# Fitting a nanobody to a histidine triad protein

Histidine is the signature residue of this site, where it sits on a strand and in the adjoining loop, and it gives the target its name: the histidine triad domain protein from Erysipelothrix.

Target sequence: MTLFEKIINREIPAKIIWEDEDVIAFLDISQATQGHTLVVPKLATESVLTATPEVVSKVNCTAQMLSLKLMETFGATGVNILTNANEVSGQTVPHYHVHVIPRYDTDELKFVPLQKDHDLDAVYKTYQEKNLTF

Starting nanobody: EVQLVESGGGVVQPGGSLRLSCAASGFLLILFDNYWYRQAAGIERELIASIKVDFNIDYVDSVKGRFTISRDNSENTMYLQMNSLRAEDTGLYYCAAKLPTDFPLVKVPEYWGQGTLVTVSS

Backbone model:
């Protein structure tokens, strides 16, 4: 049972702002920016990589709706909508969740890459050589 | 007020056991990454055990199999059961808590207890 399943079951308190049959949304306790919200499917799956397309769609549509509402409510002029899959990407709770982070200023959060020396043509050639099929 | 308070330290002979407690107030331990650290004289503080928000428990190799971290969520208290104690386990033991975040930055625990002294001597 994940931490978010305990919240869904009301075993642990959270500031719930939206809930339907399939999805729950509650404030992230860190409040990276004012209104920072998590959107979480009630059906536990480890990350976006393990979720069904149906679950991804419901979570993402809920994130869109809440983004618009949070921008109106708090006066944000932008939003980051993101999800981290696996520990290497920063995922801390192994239960698929999408962050909705309202933005008010460019200096609130910074996503700064540490390396810039990837050869675009070489990357593309790898793609072509692996004959990727979708 | 946010507070962590350790207890249970003392003097024990080699091979003995102690149980340390860390009581939290002002926040819920289960919502944070929880840690035990120790500091021997003249040495930097060492992380020895953790229980994180993914409920994974980790130990440093030197205590694996001898120490057990646990948490009682109804009492908002974390424990460190220390068995088969050795002279090198002597030190000041701290509990700590860190607010978990999906944004990986250089981070140290925000909350620390005062420490409880464990002395292993014959």
């Amino acid at each position: 049972m994940t931490l978010f399943e305990k919240i869904i079951n009301r075993e642990i308190p959270a500031k719930i702002i939206w809930e339907d049959e399939d999805v729950i949304a509650f404030l992230d306790i860190s409040q990276a920016t004012q209104g920072h919200t998590l959107v979480v499917p009630k059906l536990a799956t480890e990350s976006v990589l393990t979720a069904t397309p149906e679950v991804v769609s419901k979570v993402n549509c809920t994130a869109q709706m809440l983004s618009l509402k949070l921008m109106e409510t708090f006066g944000a002029t932008g939003v980051n909508i993101l999800t981290n899959a696996n520990e290497v990407s920063g995922q801390t709770v192994p239960h698929y969740h999408v962050h909705v982070i309202p933005r008010y200023d460019t200096d609130e959060l910074k996503f700064v890459p540490l390396q810039k020396d990837h050869d675009l043509d070489a990357v593309y050639k790898t793609y072509q050589e692996k004959n990727l099929t979708f | 007020e946010v507070q962590l308070v350790e207890s249970g330290g003392g003097v024990v002979q080699p091979g003995g056991s102690l149980r340390l407690s860390c009581a939290a107030s002002g926040f819920l331990l289960i919502l944070f990454d929880n840690y035990w650290y120790r500091q021997a004289a003249g040495i930097e503080r060492e992380l020895i055990a953790s229980i994180k928000v993914d409920f994974n428990i980790d130990y440093v190799d030197s205590v694996k199999g001898r120490f057990t971290i646990s948490r009682d969520n109804s009492e908002n208290t974390m424990y460190l059961q220390m068995n088969s104690l050795r002279a090198e386990d002597t030190g000041l033991y701290y509990c700590a808590a860190k607010l978990p975040t999906d944004f990986p930055l250089v981070k140290v625990p925000e909350y620390w207890g005062q420490g409880t002294l464990v002395t292993v001597s014959s």

Residues are numbered sequentially along each chain, without an antibody numbering scheme. At the start, the binder's CDR1 and CDR2 loops meet the target around L3, while CDR3 reaches toward target H97 and H99. Every structure and effect here comes from computational prediction, and none is measured. Each trial changes the parent sequence, meaning the best binder design so far.

## Trial 1: D102E

Binder D102, in CDR3, hydrogen-bonds to target N84, T92, H97 and H99 and rests against G90. D102E renders the binder more potent in predicted binding, and the variant becomes the parent sequence.

Glutamate keeps those hydrogen bonds and adds packing against target Q91 and T92. Its extra methylene probably lets the same acidic group sit more snugly among the polar residues.

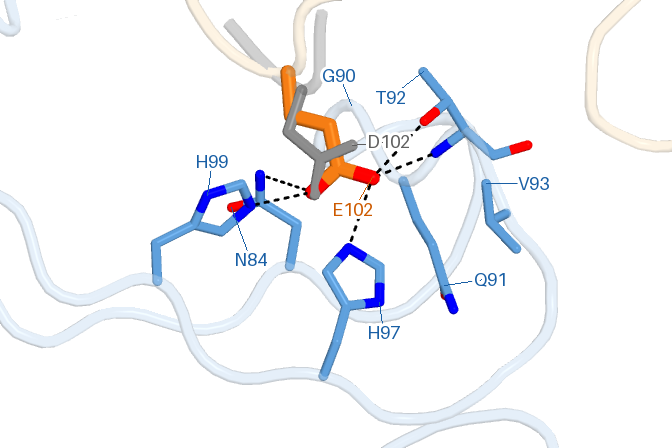
D102E, with the old side chain in gray, the new one in orange, and target residues including N84, T92, H97 and H99 in blue. Throughout, dashed lines are the polar contacts of just the one model drawn; only those that persist from model to model count as bonds in the text.

## Trial 2: F55D

Next comes F55D, replacing a CDR2 ring that lies against target T2, L3 and K6. The predicted call is sharply reduced binding, so F55 stays.

The variant has no reliable placement on the target. Aspartate might seem a partner for target K6, but the likely need here is a broad nonpolar face to cover L3 and the lysine's hydrocarbon stem.

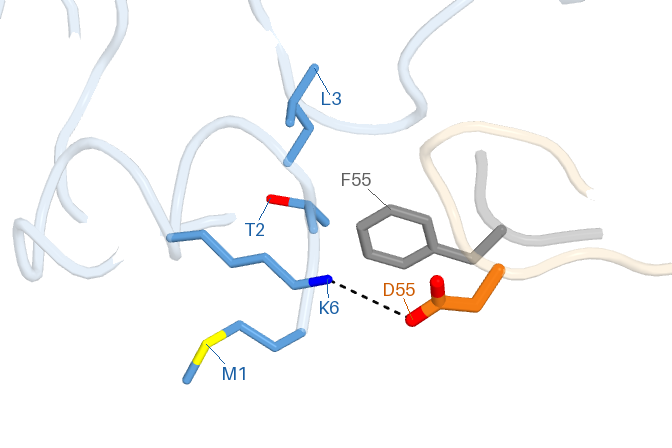
F55D beside target M1, T2, L3 and K6.

## Trial 3: L99V/F103N

In CDR3, L99 touches target I29 and S30, while F103 sits among target H36, L82, I101, L109 and F111. In the prediction, the L99V/F103N variant looks like a far worse binder than the parent sequence, and it is set aside.

The complex is too uncertain to read contacts from. A polar asparagine in a mostly hydrophobic pocket is a plausible cause, but the shorter valine could also contribute, and this trial cannot separate them.

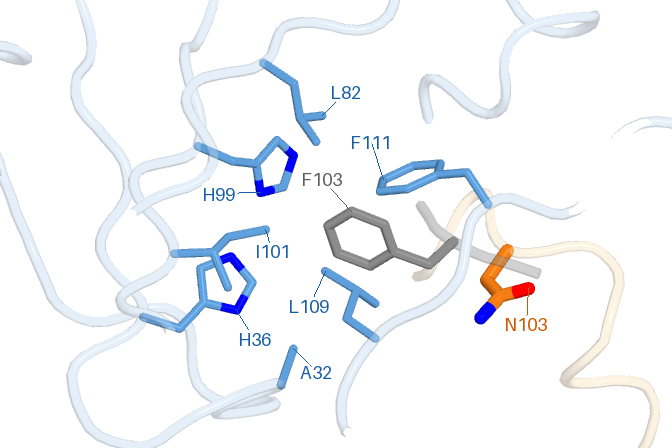
F103N, laid onto the earlier design's pose, near target H36, L82, I101, L109 and F111.

## Trial 4: E102R

E102R reverses the charge of the binder residue that hydrogen-bonds to target N84, T92, H97 and H99. In silico, affinity declines steeply relative to the parent sequence, which keeps E102.

No dependable binding geometry emerges. Arginine is longer than glutamate and donates hydrogen bonds where a carboxylate accepts them, so both its size and its chemistry may be mismatched.

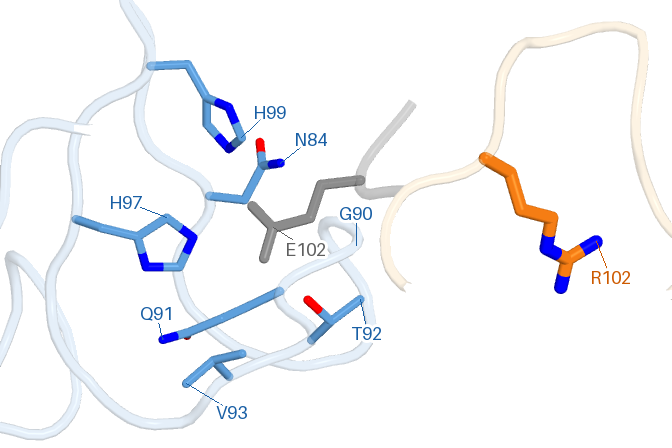
E102R, laid onto the earlier design's pose, among target N84, T92, H97 and H99.

## Trial 5: L99Y

L99Y puts an aromatic ring where the binder's leucine meets target I29 and S30. Carrying it, the modelled complex appears about as stable as that of the parent sequence, so L99 is retained.

Tyrosine touches the same residues, while binder F103 loses its contact with target L109. Position 99 seems to have room for a larger side chain without rewarding it.

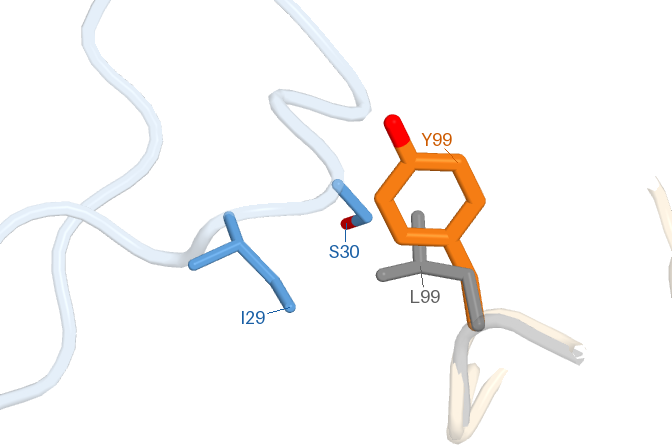
L99Y next to target I29 and S30.

## Trial 6: E102S

E102S offers a small hydroxyl in place of the carboxylate that reaches target N84, T92, H97 and H99. The substitution is predicted to render the binder much less potent, and it is dropped.

The nanobody cannot be placed with confidence. Serine can form hydrogen bonds, but it lacks the charge and is probably too short to span these partners.

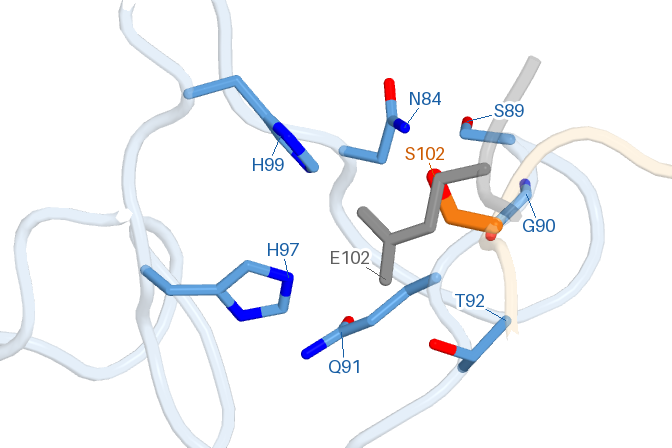
E102S with target N84, G90, T92, H97 and H99.

## Trial 7: V53Y

Consider V53Y, which enlarges a CDR2 residue nestled against target L3, T92 and V93. The prediction is a large loss of binding, leaving the parent sequence unchanged.

The variant's position on the target is unresolved. Valine appears to fill a confined space between the target's helix and loop, where a tyrosine ring may not fit.

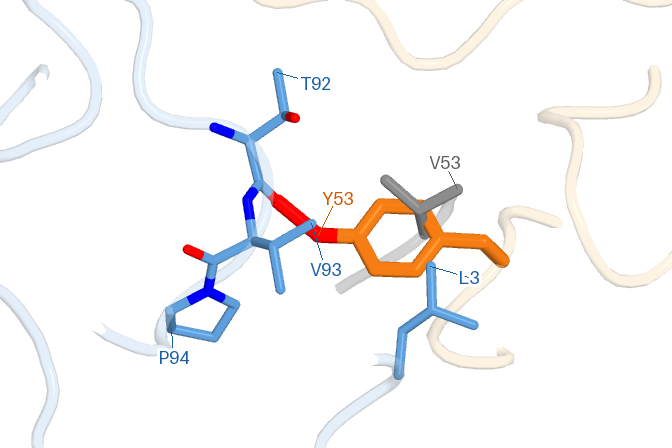
V53Y near target L3, T92, V93 and P94.

## Trial 8: D54S/F103L

Binder D54 leans on target P94 and, in the starting design, also lies near the like-charged target E87. Binder F103 contacts target H36, L82, I101, L109 and F111. As modelled, the D54S/F103L variant looks like a far better binder than the parent sequence, and both substitutions are carried forward.

S54 still touches target P94, and L103 keeps target L82, I101 and L109. Binder P104 now meets target F111, and binder L31 replaces F32 against target I29. Serine may remove an unfavorable charge, and leucine may let CDR3 settle more comfortably, but neither can be credited alone.

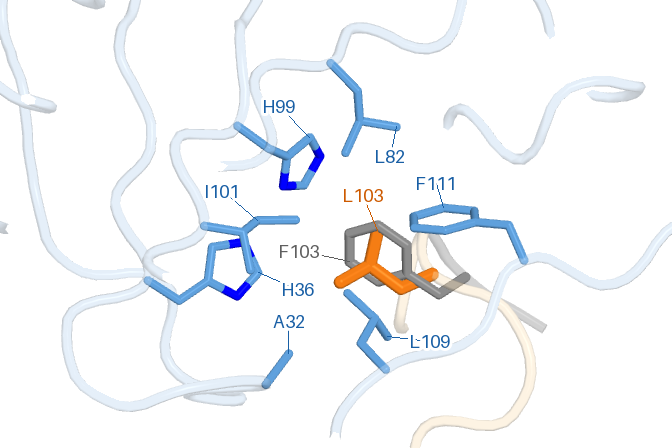
F103L among target H36, L82, I101, L109 and F111.

## Trial 9: S54Q/T101Y

This pair enlarges binder S54, which contacts target P94, and binder T101, which only grazes target G90 and T92. Computed affinity falls far below that of the parent sequence, and neither substitution is kept.

There is no trustworthy pose to inspect. Both positions face the same target loop, so crowding from either or both is a reasonable guess.

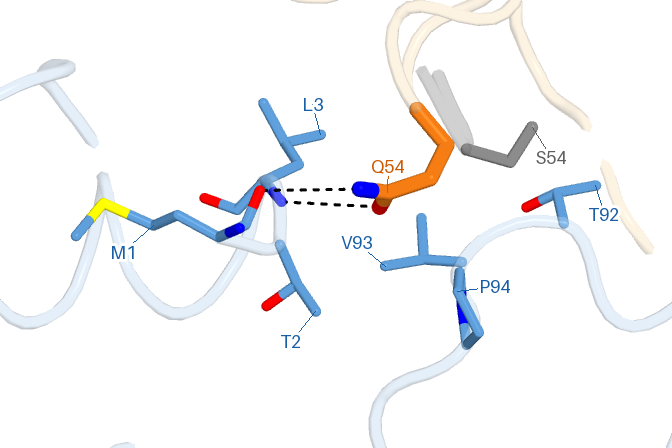
S54Q near target L3, T92, V93 and P94.

## Trial 10: E102H

The side chain of binder E102 now hydrogen-bonds to target T92, H97 and H99, and its backbone to N84. Carrying E102H, the predicted complex appears much less stable, so glutamate remains.

No convincing arrangement is found for this variant. Histidine is polar but rigid and usually neutral. Taken with arginine and serine, it suggests that this pocket specifically favors a carboxylate.

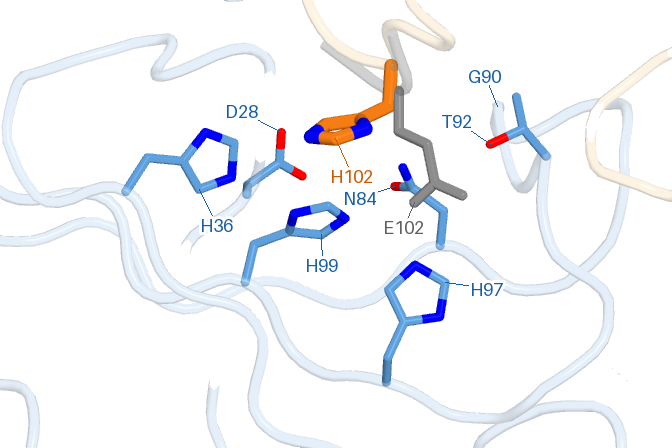
E102H with target H36, N84, T92, H97 and H99.

## Trial 11: L105G

L105G removes a CDR3 side chain that makes no lasting contact with the target. It renders the binder more potent in the prediction and joins the parent sequence.

Glycine makes no lasting contact either, so the contacts do not explain the gain. Perhaps its backbone freedom helps the loop adopt its bound shape.

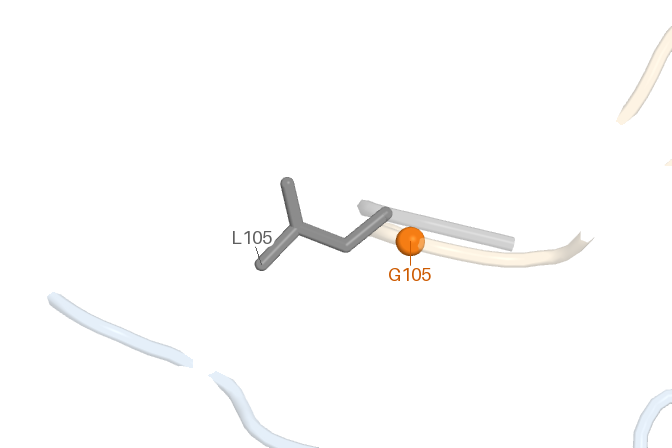
L105G, with no target residue close enough to be drawn.

## Trial 12: S54G

Now take S54G, at a CDR2 serine that by this stage only brushes target T92 and P94. The predicted call is reduced binding, and S54 stays.

Glycine forms a backbone-to-backbone hydrogen bond with target T92, but binder V53 and P100 lose their packing on that residue, and binder F32 takes over from L31 at target I29. The new bond apparently does not pay for the disturbed packing.

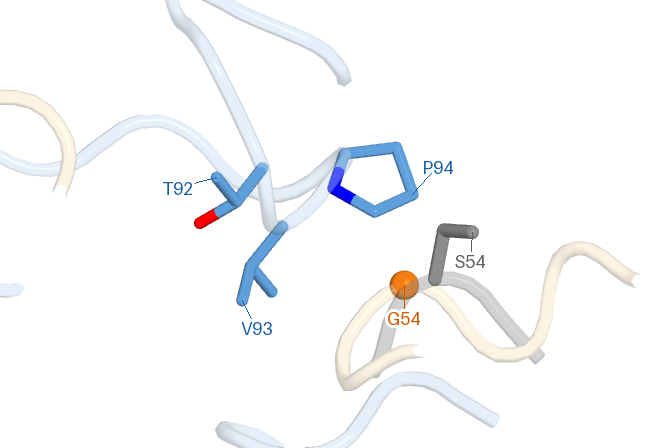
S54G beside target T92, V93 and P94.

## Trial 13: I30T

Binder I30, in CDR1, lies across target L3, K6 and I12. The modelled I30T variant looks like a much worse binder than the parent sequence and is not adopted.

Threonine reaches only target I12, and binder V106 loses contact with target A32. Threonine shares isoleucine's branching but is shorter and more polar, which probably leaves this hydrophobic patch poorly covered.

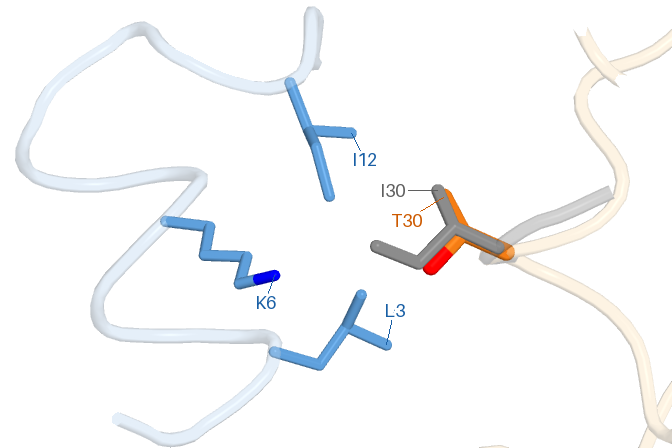
I30T with target L3, K6 and I12.

## Trial 14: V106R

V106R places a long, charged side chain where CDR3 rests on target A32. In silico, affinity declines relative to the parent sequence, which keeps valine.

Arginine finds no stable partner. Binder P100 loses target T92, binder F32 replaces L31 at target I29, and binder L103 gains target F111. The lost nonpolar contact and these wider shifts may together account for the decline.

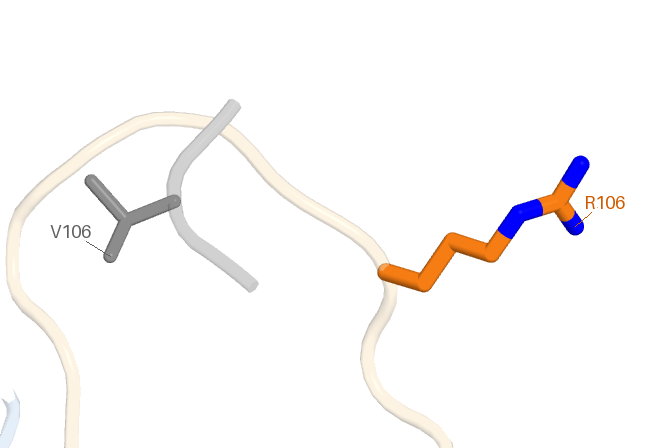
V106R, with the old binder laid onto the new pose and no target residue close enough to be drawn.

## Trial 15: V53Y

V53Y is tried on a parent sequence that has since acquired D54S/F103L/L105G, with valine still against target L3, T92 and V93. With tyrosine there, the computed complex appears far less stable, so V53 is retained.

Y53 touches only target L3. Binder I30 loses target L3 and K6, and binder L31 also loses L3. The ring seems to push CDR1 off the helix, consistent with the poor fit inferred in trial 7.

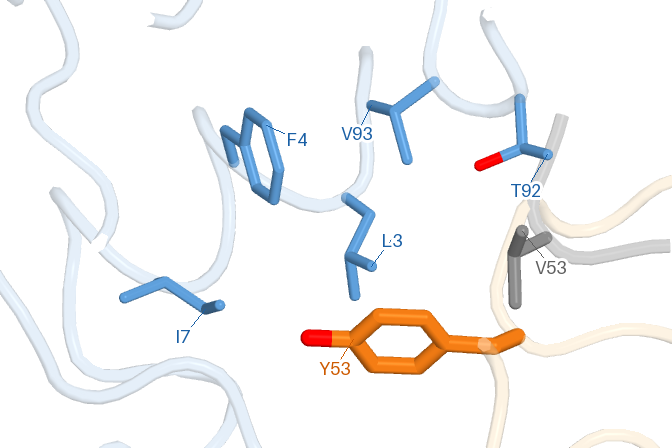
V53Y among target L3, F4, I7, T92 and V93.

## The resulting design

The best design is the variant from trial 11, carrying D54S/D102E/F103L/L105G. It is predicted to bind far better than the starting nanobody, and its interface is modelled with confidence.

Final sequence: EVQLVESGGGVVQPGGSLRLSCAASGFLLILFDNYWYRQAAGIERELIASIKVSFNIDYVDSVKGRFTISRDNSENTMYLQMNSLRAEDTGLYYCAAKLPTELPGVKVPEYWGQGTLVTVSS

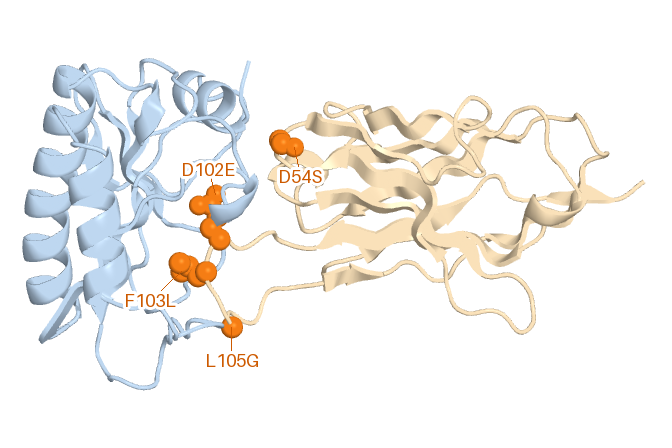
The whole final complex, with the target in pale blue, the binder in pale orange, and side chains that differ from the start as orange spheres.

## What this target wants from a binder

The predictions favor an acid at binder position 102, glutamate ahead of aspartate, to engage target T92, H97 and H99. Beside it, they favor a hydrophobic residue at 103 against target L82, I101 and L109. Leucine there does best in combination with serine at 54, though their separate contributions are unknown.

Around target L3, the favored surface is nonpolar: isoleucine at binder position 30, a compact valine at 53 and phenylalanine at 55. Elsewhere in the binder, position 99 accepts leucine or tyrosine, glycine outperforms leucine at 105, and valine outperforms arginine at 106.

The predictions argue against losing the acid at 102, putting small polar residues at 30 or 55, placing a bulky ring at 53, or trimming 54 to glycine. The pairs L99V/F103N and S54Q/T101Y are also strongly disfavored.